# Design review of a minibinder against a DUF370 domain-containing protein

The target was a DUF370 domain-containing protein from Eubacteriales, and the sequence used may represent one domain of it. The binder was a 70-residue miniprotein.

Target sequence: MYLYLGQSVVLPHREILAIFDLDNASWAYKTREFLERAEREGRSVWLTDDLPRSFILAGDGKSPPTVYLSSLSPSALVSRAERNSFE

Starting binder: QEIYFFPYGDYSEEVLEILIELLETFIEELEEEIKKDPENAERYLKQIKYIREILEKLKEELEEKRRENQ

Modelled complex:
């Protein structure tokens, strides 16, 4: 099973650790620091030019994860995976 | 507020710490949302319960990893 994150990026379901909602712009300072650190360390991948609606943590579970910033909501990402599970 | 957790695989201590901190932060956000939007408190509380169940498992795994590294 694969997850489409946007911008033609597709990851195996096993590589996805978590998907977090960003639609509530009042999220905590620690979340902002985490995203900024990932950017500084070159672990972030922007899949949108607009304000992202979600971030996706992906990796092998051993090293700090890659952070994908997507314009799709967490429910939209999961719905796309369910529709496209045969592809 | 939506979180989807995909608990596949054996996570390192560093990854477990990252996940725990983010999930604890999201609980704090949801608790603040209850104060701002009490009409939807049941929805937020359901999400908090889901996250706490995940956190319990992650914290147990983290403690096991730390003992293994002693």
């Amino acid at each position: 099973m694969y997850l489409y994150l946007g911008q033609s990026v597709v990851l195996p379901h096993r590589e996805i650790l978590a998907i977090f909602d960003l639609d509530n712009a009042s999220w905590a300072y620690k979340t902002r620091e985490f995203l900024e650190r990932a950017e500084r360390e070159g672990r972030s991948v922007w899949l949108t030019d607009d304000l992202p609606r979600s971030f996706i943590l992906a990796g092998d579970g051993k090293s700090p994860p890659t952070v994908y910033l997507s314009s799709l909501s967490p429910s939209a990402l999961v719905s796309r995976a369910e529709r496209n599970s045969f592809e | 507020q939506e979180i989807y957790f995909f608990p596949y695989g054996d996570y390192s201590e560093e990854v477990l710490e990252i996940l725990i901190e983010l999930l604890e932060t999201f609980i704090e956000e949801l608790e603040e949302e209850i104060k701002k939007d009490p009409e939807n408190a049941e929805r937020y509380l359901k999400q908090i319960k889901y996250i706490r169940e995940i956190l319990e498992k992650l914290k147990e795994e983290l403690e096991e990893k730390r003992r293994e590294n002693q």

The site comprised a target strand running from Leu17 to Asp21, neighboring helices bearing Phe34, Pro74 and Val78, and a loop from Gly59 to Pro65. The binder's first strand paired with the target strand, its following loop met the target loop, and its first helix lay over target Phe20, Phe34 and Phe55. All structures and binding effects described here are model predictions, and experiments might show something different.

1. Tyr11Arg left predicted binding about the same. In the binder's loop, tyrosine had rested against target Leu17 and Gly61, whereas arginine only brushed Gly61 and Lys62. The ring's packing appeared dispensable, and the starting binder remained the best design so far.

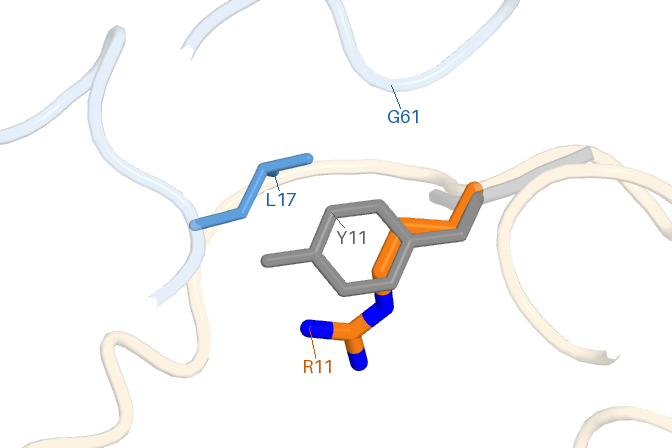
Tyr11Arg beside target Leu17 and Gly61, with the old side chain in gray, the new one in orange and target residues in blue. Only one of the repeated predictions is pictured each time, with dashes for its possible hydrogen bonds; the text goes by what most predictions agree on, which may be fewer bonds.

2. Glu2Asn/Tyr4Val/Val15Tyr/Ile18Val was predicted to bind far worse. On the binder strand, Glu2 and Tyr4 had contacted target Pro74 and Ser75. On the helix, Val15 had sat against target Gly61 and Lys62, and Ile18 against Phe34 and Pro64. The variant could not be placed reliably on the target, so crowding by the new tyrosine and lost packing at the smaller residues were only possible explanations.

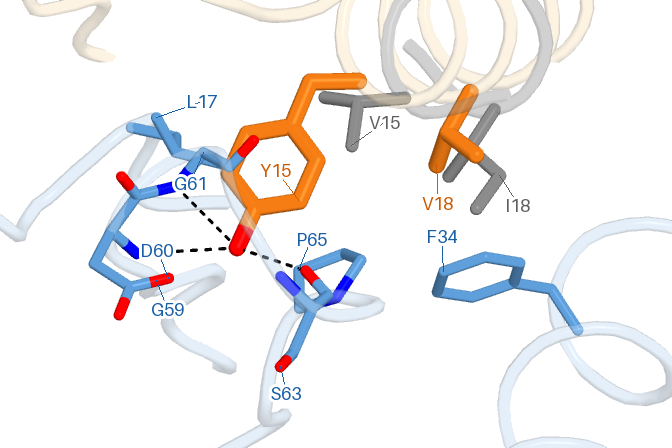
Val15Tyr and Ile18Val near target Phe34, Gly61 and Pro65.

3. With Gln1Pro/Leu19Phe/Leu22Ile/Glu33Lys, predicted binding was weaker. Phe19 added packing on target Leu17 and Leu57, but Ile22 no longer reached target Phe55, perhaps because isoleucine branches closer to the backbone. Pro1 and Lys33 gave up the packing and hydrogen bond, respectively, that their predecessors had made with target Asn24. Any of these losses could have contributed.

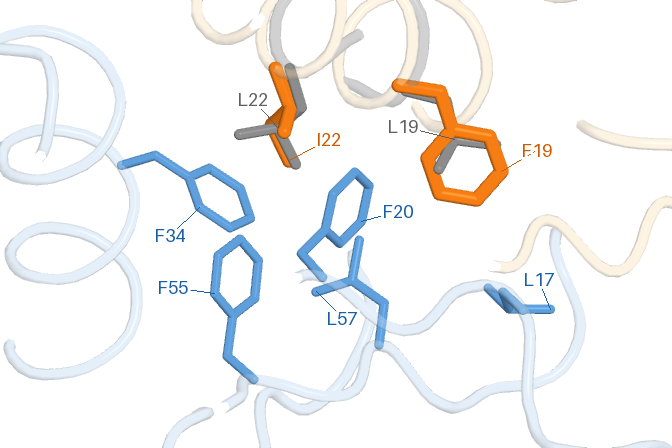
Leu22Ile and Leu19Phe among target Leu17, Phe20, Phe34, Phe55 and Leu57.

4. Phe26Trp was computed to be roughly neutral. Phenylalanine on the binder helix had only grazed target Phe20 and Asp21, while the larger indole pressed against both and reached Trp27. There seemed to be room for it, but the added contact brought no clear benefit and the change was not kept.

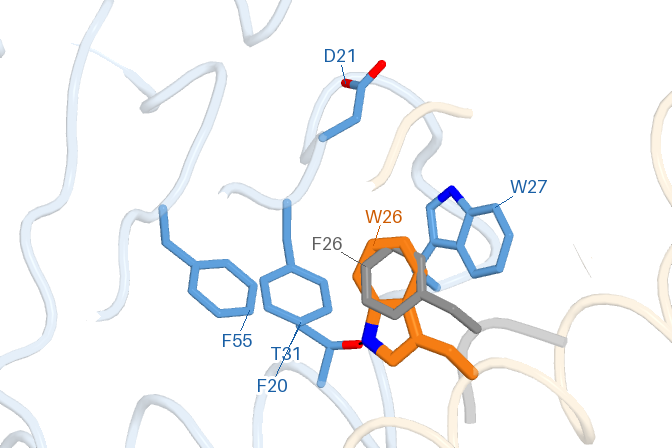
Phe26Trp next to target Phe20, Asp21 and Trp27.

5. Tyr4Gln made little difference to predicted binding and was not adopted. Glutamine kept the backbone hydrogen bond to target Ile19 and packed on Ile19 and Val78, although it lost tyrosine's contacts with Pro74 and Ser75. This suggested that the strand position did not need an aromatic ring.

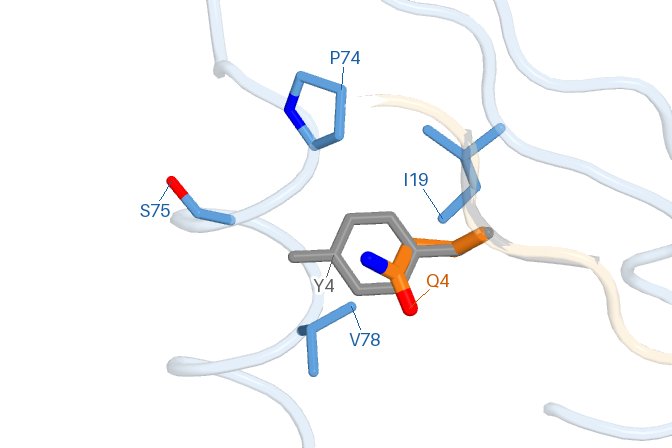
Tyr4Gln with target Ile19, Pro74, Ser75 and Val78.

6. Tyr4Met/Asp10Trp/Phe26Trp was inferior by the score. Met4 retained the strand pairing and the contact with target Val78, but not those with Pro74 and Ser75. Trp10 forfeited aspartate's salt bridge and hydrogen bond to target Lys62. Since Trp26 had been neutral alone and position 4 had tolerated similar losses, removing the loop's negative charge was a plausible, unproven cause.

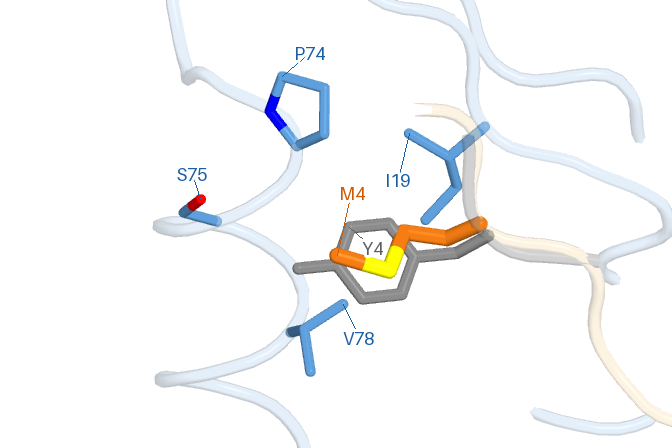
Tyr4Met facing target Ile19, Pro74, Ser75 and Val78.

7. Tyr8Lys was predicted to bind far better. Tyrosine in the binder loop had made only glancing contact with target His13 and Arg14. Lysine hydrogen-bonded to the backbone of Arg14 and lay against target Leu17. Its flexible hydrocarbon chain and terminal amine probably suited a spot offering both a nonpolar surface and a backbone carbonyl. Although binder Tyr11 loosened its contacts, this variant became the best design so far.

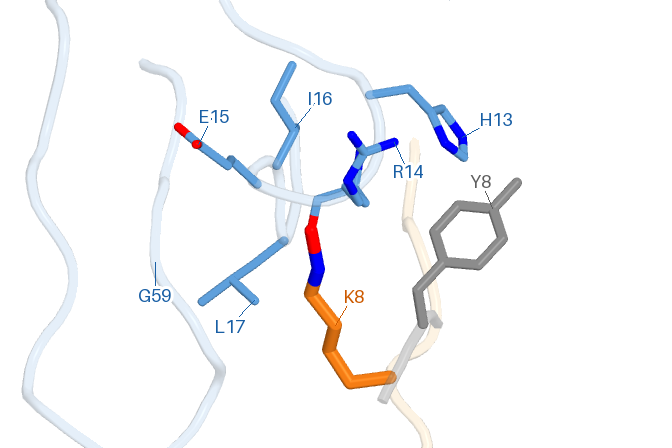
Tyr8Lys alongside target His13, Arg14 and Leu17.

8. Predicted binding was much weaker with Tyr11Ile/Leu22Tyr/Phe26His. Tyr22 kept leucine's contacts with target Phe20, Phe34 and Phe55 and added a hydrogen bond to Thr31. His26 lost the packing on target Phe20, while Ile11, like the tyrosine before it, made little contact. Placing more polar side chains on this hydrophobic patch may have cost more than the new bond repaid.

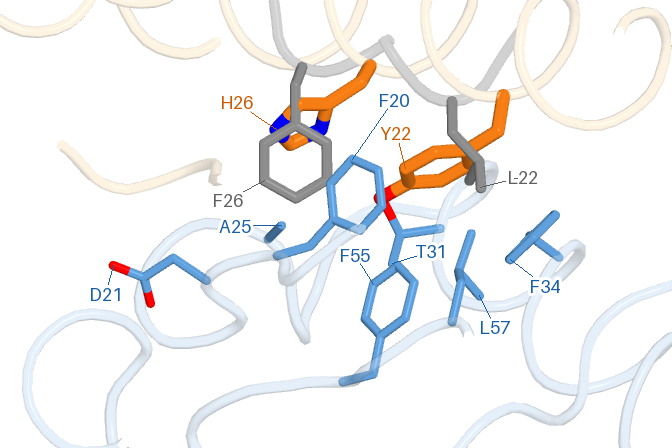
Leu22Tyr and Phe26His around target Phe20, Thr31, Phe34 and Phe55.

9. Ile3Leu/Phe6Thr/Leu19Met was computed to be unfavorable. Leu3 still packed on target Phe20, and Met19 made firmer contact with target Leu57. Thr6 preserved the backbone bond to target Leu17 but lost all of phenylalanine's packing on His13, Ile16, Leu17 and Ile19. Uncovering that largely nonpolar surface was the likeliest cost, though it was not tested separately.

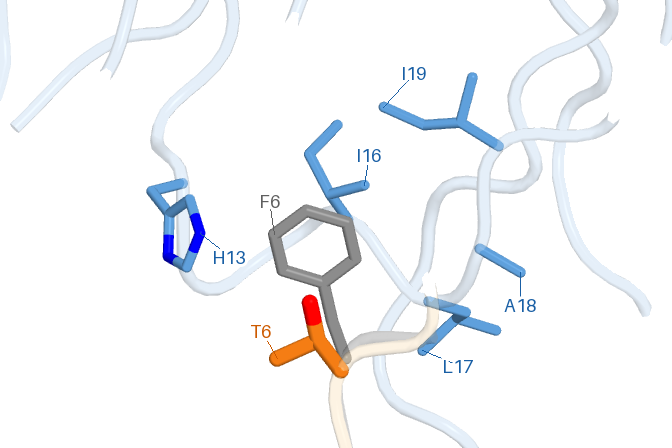
Phe6Thr opposite target His13, Ile16, Leu17 and Ile19.

10. With Gln1Ser/Tyr4Phe/Glu21Met, predicted binding was stronger. At the binder's tip, Ser1 formed hydrogen bonds with target Asp21 and Asn24, which glutamine had only skimmed. Phe4 reproduced tyrosine's contacts without the hydroxyl. On the helix, Met21 packed against target Lys30 and Phe34, a surface that plausibly suited a nonpolar chain better than glutamate. Their separate contributions were unknown, and all three were carried forward.

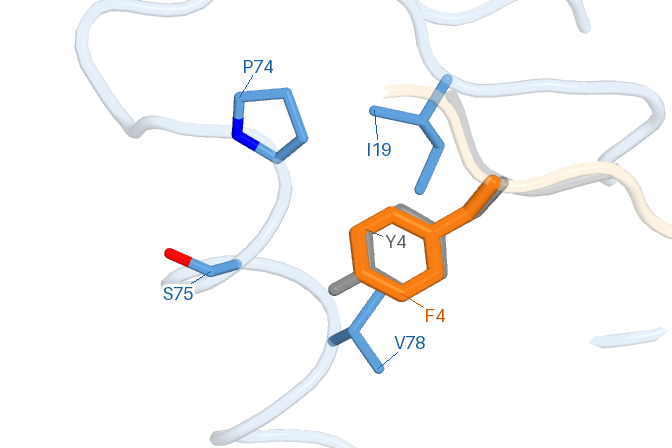
Tyr4Phe against target Ile19, Pro74, Ser75 and Val78.

11. Ser1Ala/Glu2Asp/Phe6Ile/Leu22Tyr was far inferior by the score. No dependable bound arrangement emerged, so the new contacts could not be read. The changes removed the Ser1 hydroxyl that had bonded to target Asn24 and shortened an acidic side chain already near target Asp21. They also replaced Phe6 and Leu22, both of which had packed broadly on hydrophobic target residues.

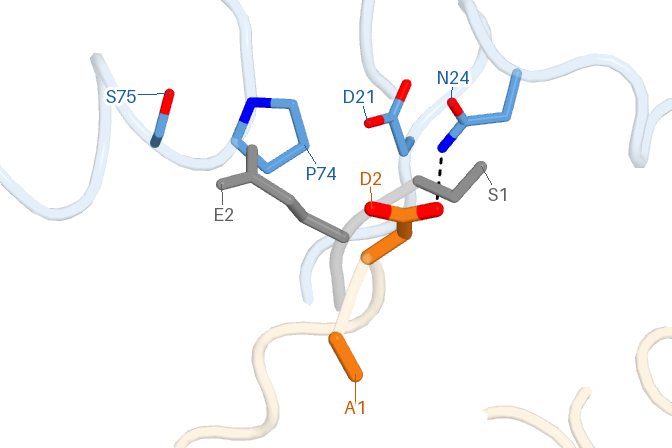
Glu2Asp and Ser1Ala near target Asp21, Asn24, Pro74 and Ser75.

12. Tyr11Leu/Thr25Ile/Lys59Arg was predicted to bind worse than the best design so far. Leu11 settled on target Gly61 and Ile25 on Trp27 and Lys30, where the old residues had made little contact. Position 59, on the second helix, stayed off the interface. Meanwhile binder Met21 lost target Lys30 and Leu22 lost Thr31, so the new packing may have displaced existing contacts.

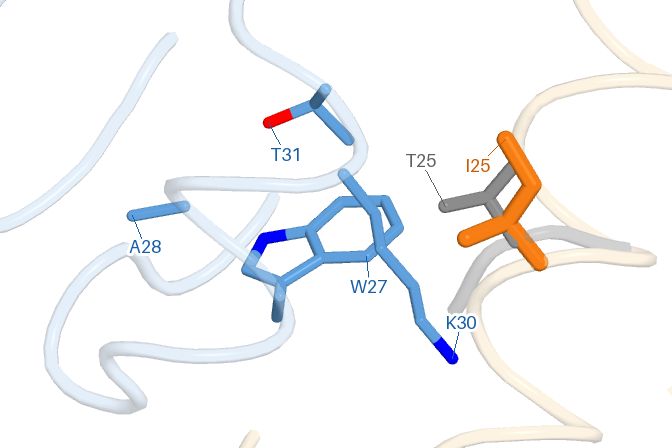
Thr25Ile beside target Trp27, Ala28, Lys30 and Thr31.

13. Ile3Ala/Glu14Met/Leu23Phe/Glu56Lys was superior by the score. Ala3 still touched target Phe20, and Phe23 extended leucine's packing on that residue to Ala18. Shrinking one side chain may have made room for the other. At the start of the helix, Met14 lay along target Ser63 as well as Pro64, while position 56 remained out of contact. Binder Leu22 also reached target Leu57, and Ile18 reached Pro65. No single change could be credited, and all four entered the best design so far.

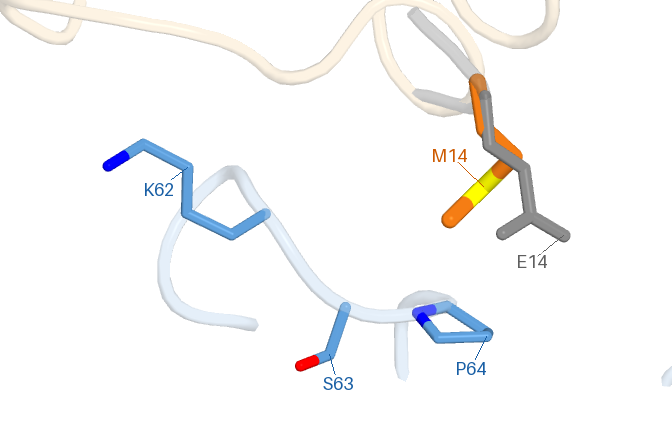
Glu14Met next to target Lys62, Ser63 and Pro64.

14. Phe4Leu left predicted binding essentially unchanged. Leucine kept the backbone bond to target Ile19 and the contact with Pro74, and packed on Ile19 in place of Val78. As with glutamine earlier, the position seemed tolerant while strand pairing held. Phe4 was retained.

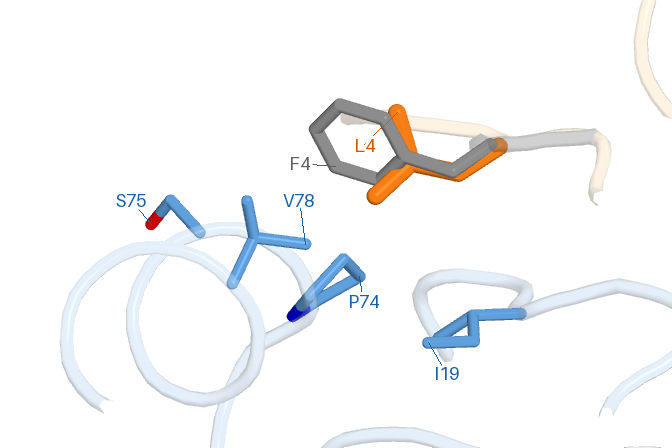
Phe4Leu among target Ile19, Pro74, Ser75 and Val78.

15. Phe5His/Phe6Ile/Leu22Gly/Phe26Lys was computed to be highly unfavorable. Its position on the target was too uncertain to assign contacts. Phe5 had been marginal to the interface, but Phe6 had covered target Ile16 and Ile19, Leu22 the patch around Phe34, and Phe26 the ring of Phe20. Losing so much hydrophobic packing from both strand and helix probably undermined the complex.

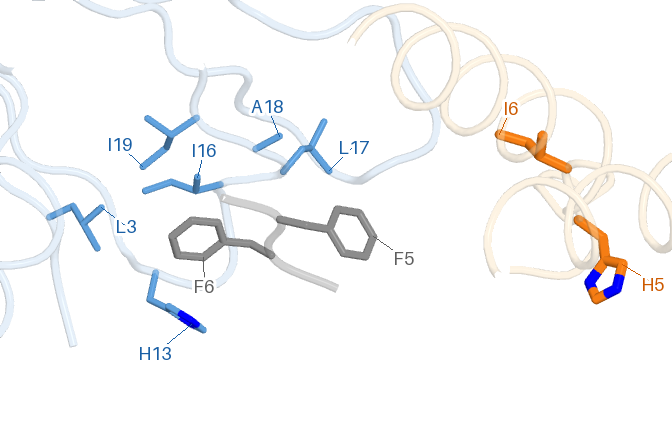
Phe6Ile and Phe5His near target His13, Ile16, Leu17 and Ile19, with the variant laid onto the earlier design's pose.

16. Predicted binding was weaker for Phe4Tyr/Phe5Pro/Tyr11Met/Leu30Asn. Tyr4 matched phenylalanine's contacts, Met11 gained packing on target Gly61, and positions 5 and 30 made little or no contact before or after. Binder Phe26 lost target Asp21, but the contacts did little to explain the result. Proline, which lacks a backbone NH, might have disturbed the binder's strand, and asparagine its helix.

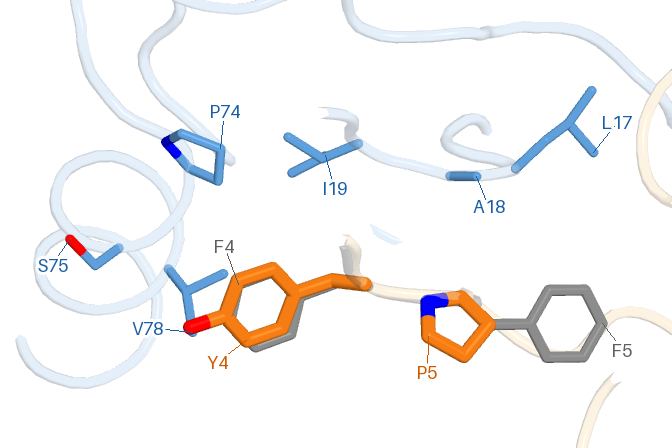
Phe4Tyr and Phe5Pro along target Leu17, Ala18, Ile19, Pro74 and Val78.

17. Ala3Val/Phe6Tyr/Leu22Trp/Glu29Trp was predicted to bind much worse. Val3 and Tyr6 kept their predecessors' contacts. Trp22 additionally reached target Trp27 and Leu35, and Trp29 moved from target Ala28 to Asn24 and Trp27. Binder Met21 and Phe23, however, lost target Lys30 and Ala18 respectively. The extra bulk may have shifted the helix, though the contacts alone did not account for so large a decline.

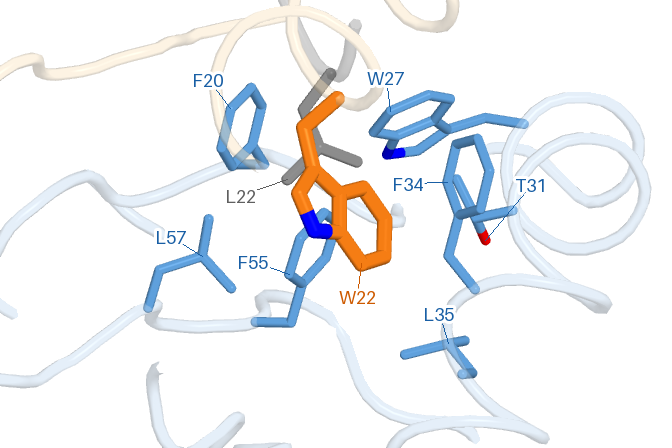
Leu22Trp surrounded by target Phe20, Trp27, Thr31, Phe34, Leu35, Phe55 and Leu57.

18. With Tyr11Leu/Leu22Gly/Thr25Val, predicted binding was far weaker. Leu11 and Val25 picked up packing on target Gly61 and Trp27. Gly22, however, lost leucine's contacts with target Thr31, Phe34, Phe55 and Leu57 and scarcely met Phe20, while binder Phe26 also came away from Phe20. Glycine probably left the hydrophobic patch unfilled and may have loosened the helix.

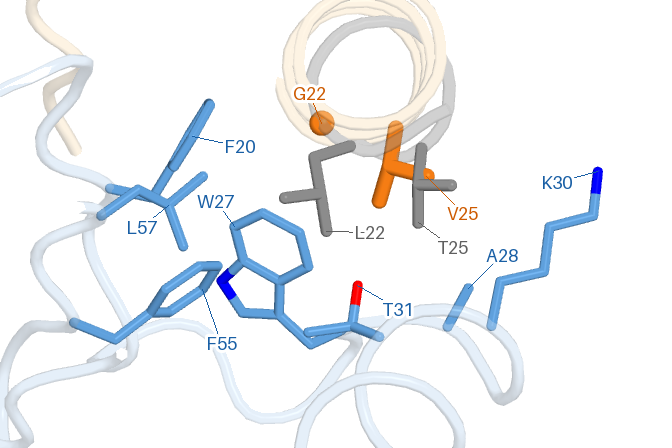
Leu22Gly and Thr25Val with target Phe20, Trp27, Thr31, Phe55 and Leu57.

The best design overall came from round 13. It combined Tyr8Lys, Gln1Ser/Tyr4Phe/Glu21Met and Ile3Ala/Glu14Met/Leu23Phe/Glu56Lys, and was predicted to bind far better than the starting binder, with a confidently modelled interface.

Final binder: SEAFFFPKGDYSEMVLEILIMLFETFIEELEEEIKKDPENAERYLKQIKYIREILKKLKEELEEKRRENQ

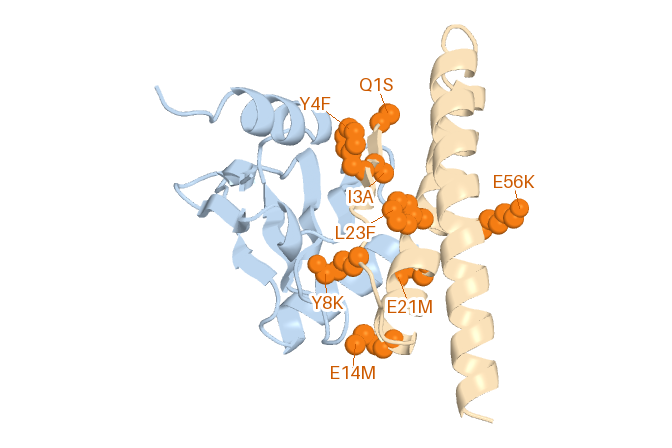
The final complex, with the target in pale blue, the binder in pale orange and side chains that differ from the start as orange spheres.

The predictions favored a binder strand paired through the backbones of positions 2, 4 and 6 with target Asp21, Ile19 and Leu17. Position 4 accepted phenylalanine, tyrosine, leucine or glutamine, whereas every variant that replaced Phe6, the ring covering target His13, Ile16 and Ile19, fared worse. In the loop, Lys8 gave the only gain traced to a single change, apparently by pairing a bond to the target Arg14 backbone with packing on Leu17. The favored loop also kept Asp10 opposite target Lys62 and Ser12 bonded to target Gly61.

On the helix, the predictions favored a medium-sized hydrophobic residue, Leu22, against target Phe20, Phe34, Phe55 and Leu57, with Val15 and Ile18 along the target loop and an aromatic residue at 26. Met14, Met21 and Phe23, along with the small Ser1 and Ala3 near the tip, were supported only as parts of combinations. The predictions argued against glycine, isoleucine or large aromatics at 22, loss of the charge at 10 and proline in the strand, although each was also tested only alongside other changes. Added contact at positions 11, 25 and 26 never brought a predicted gain.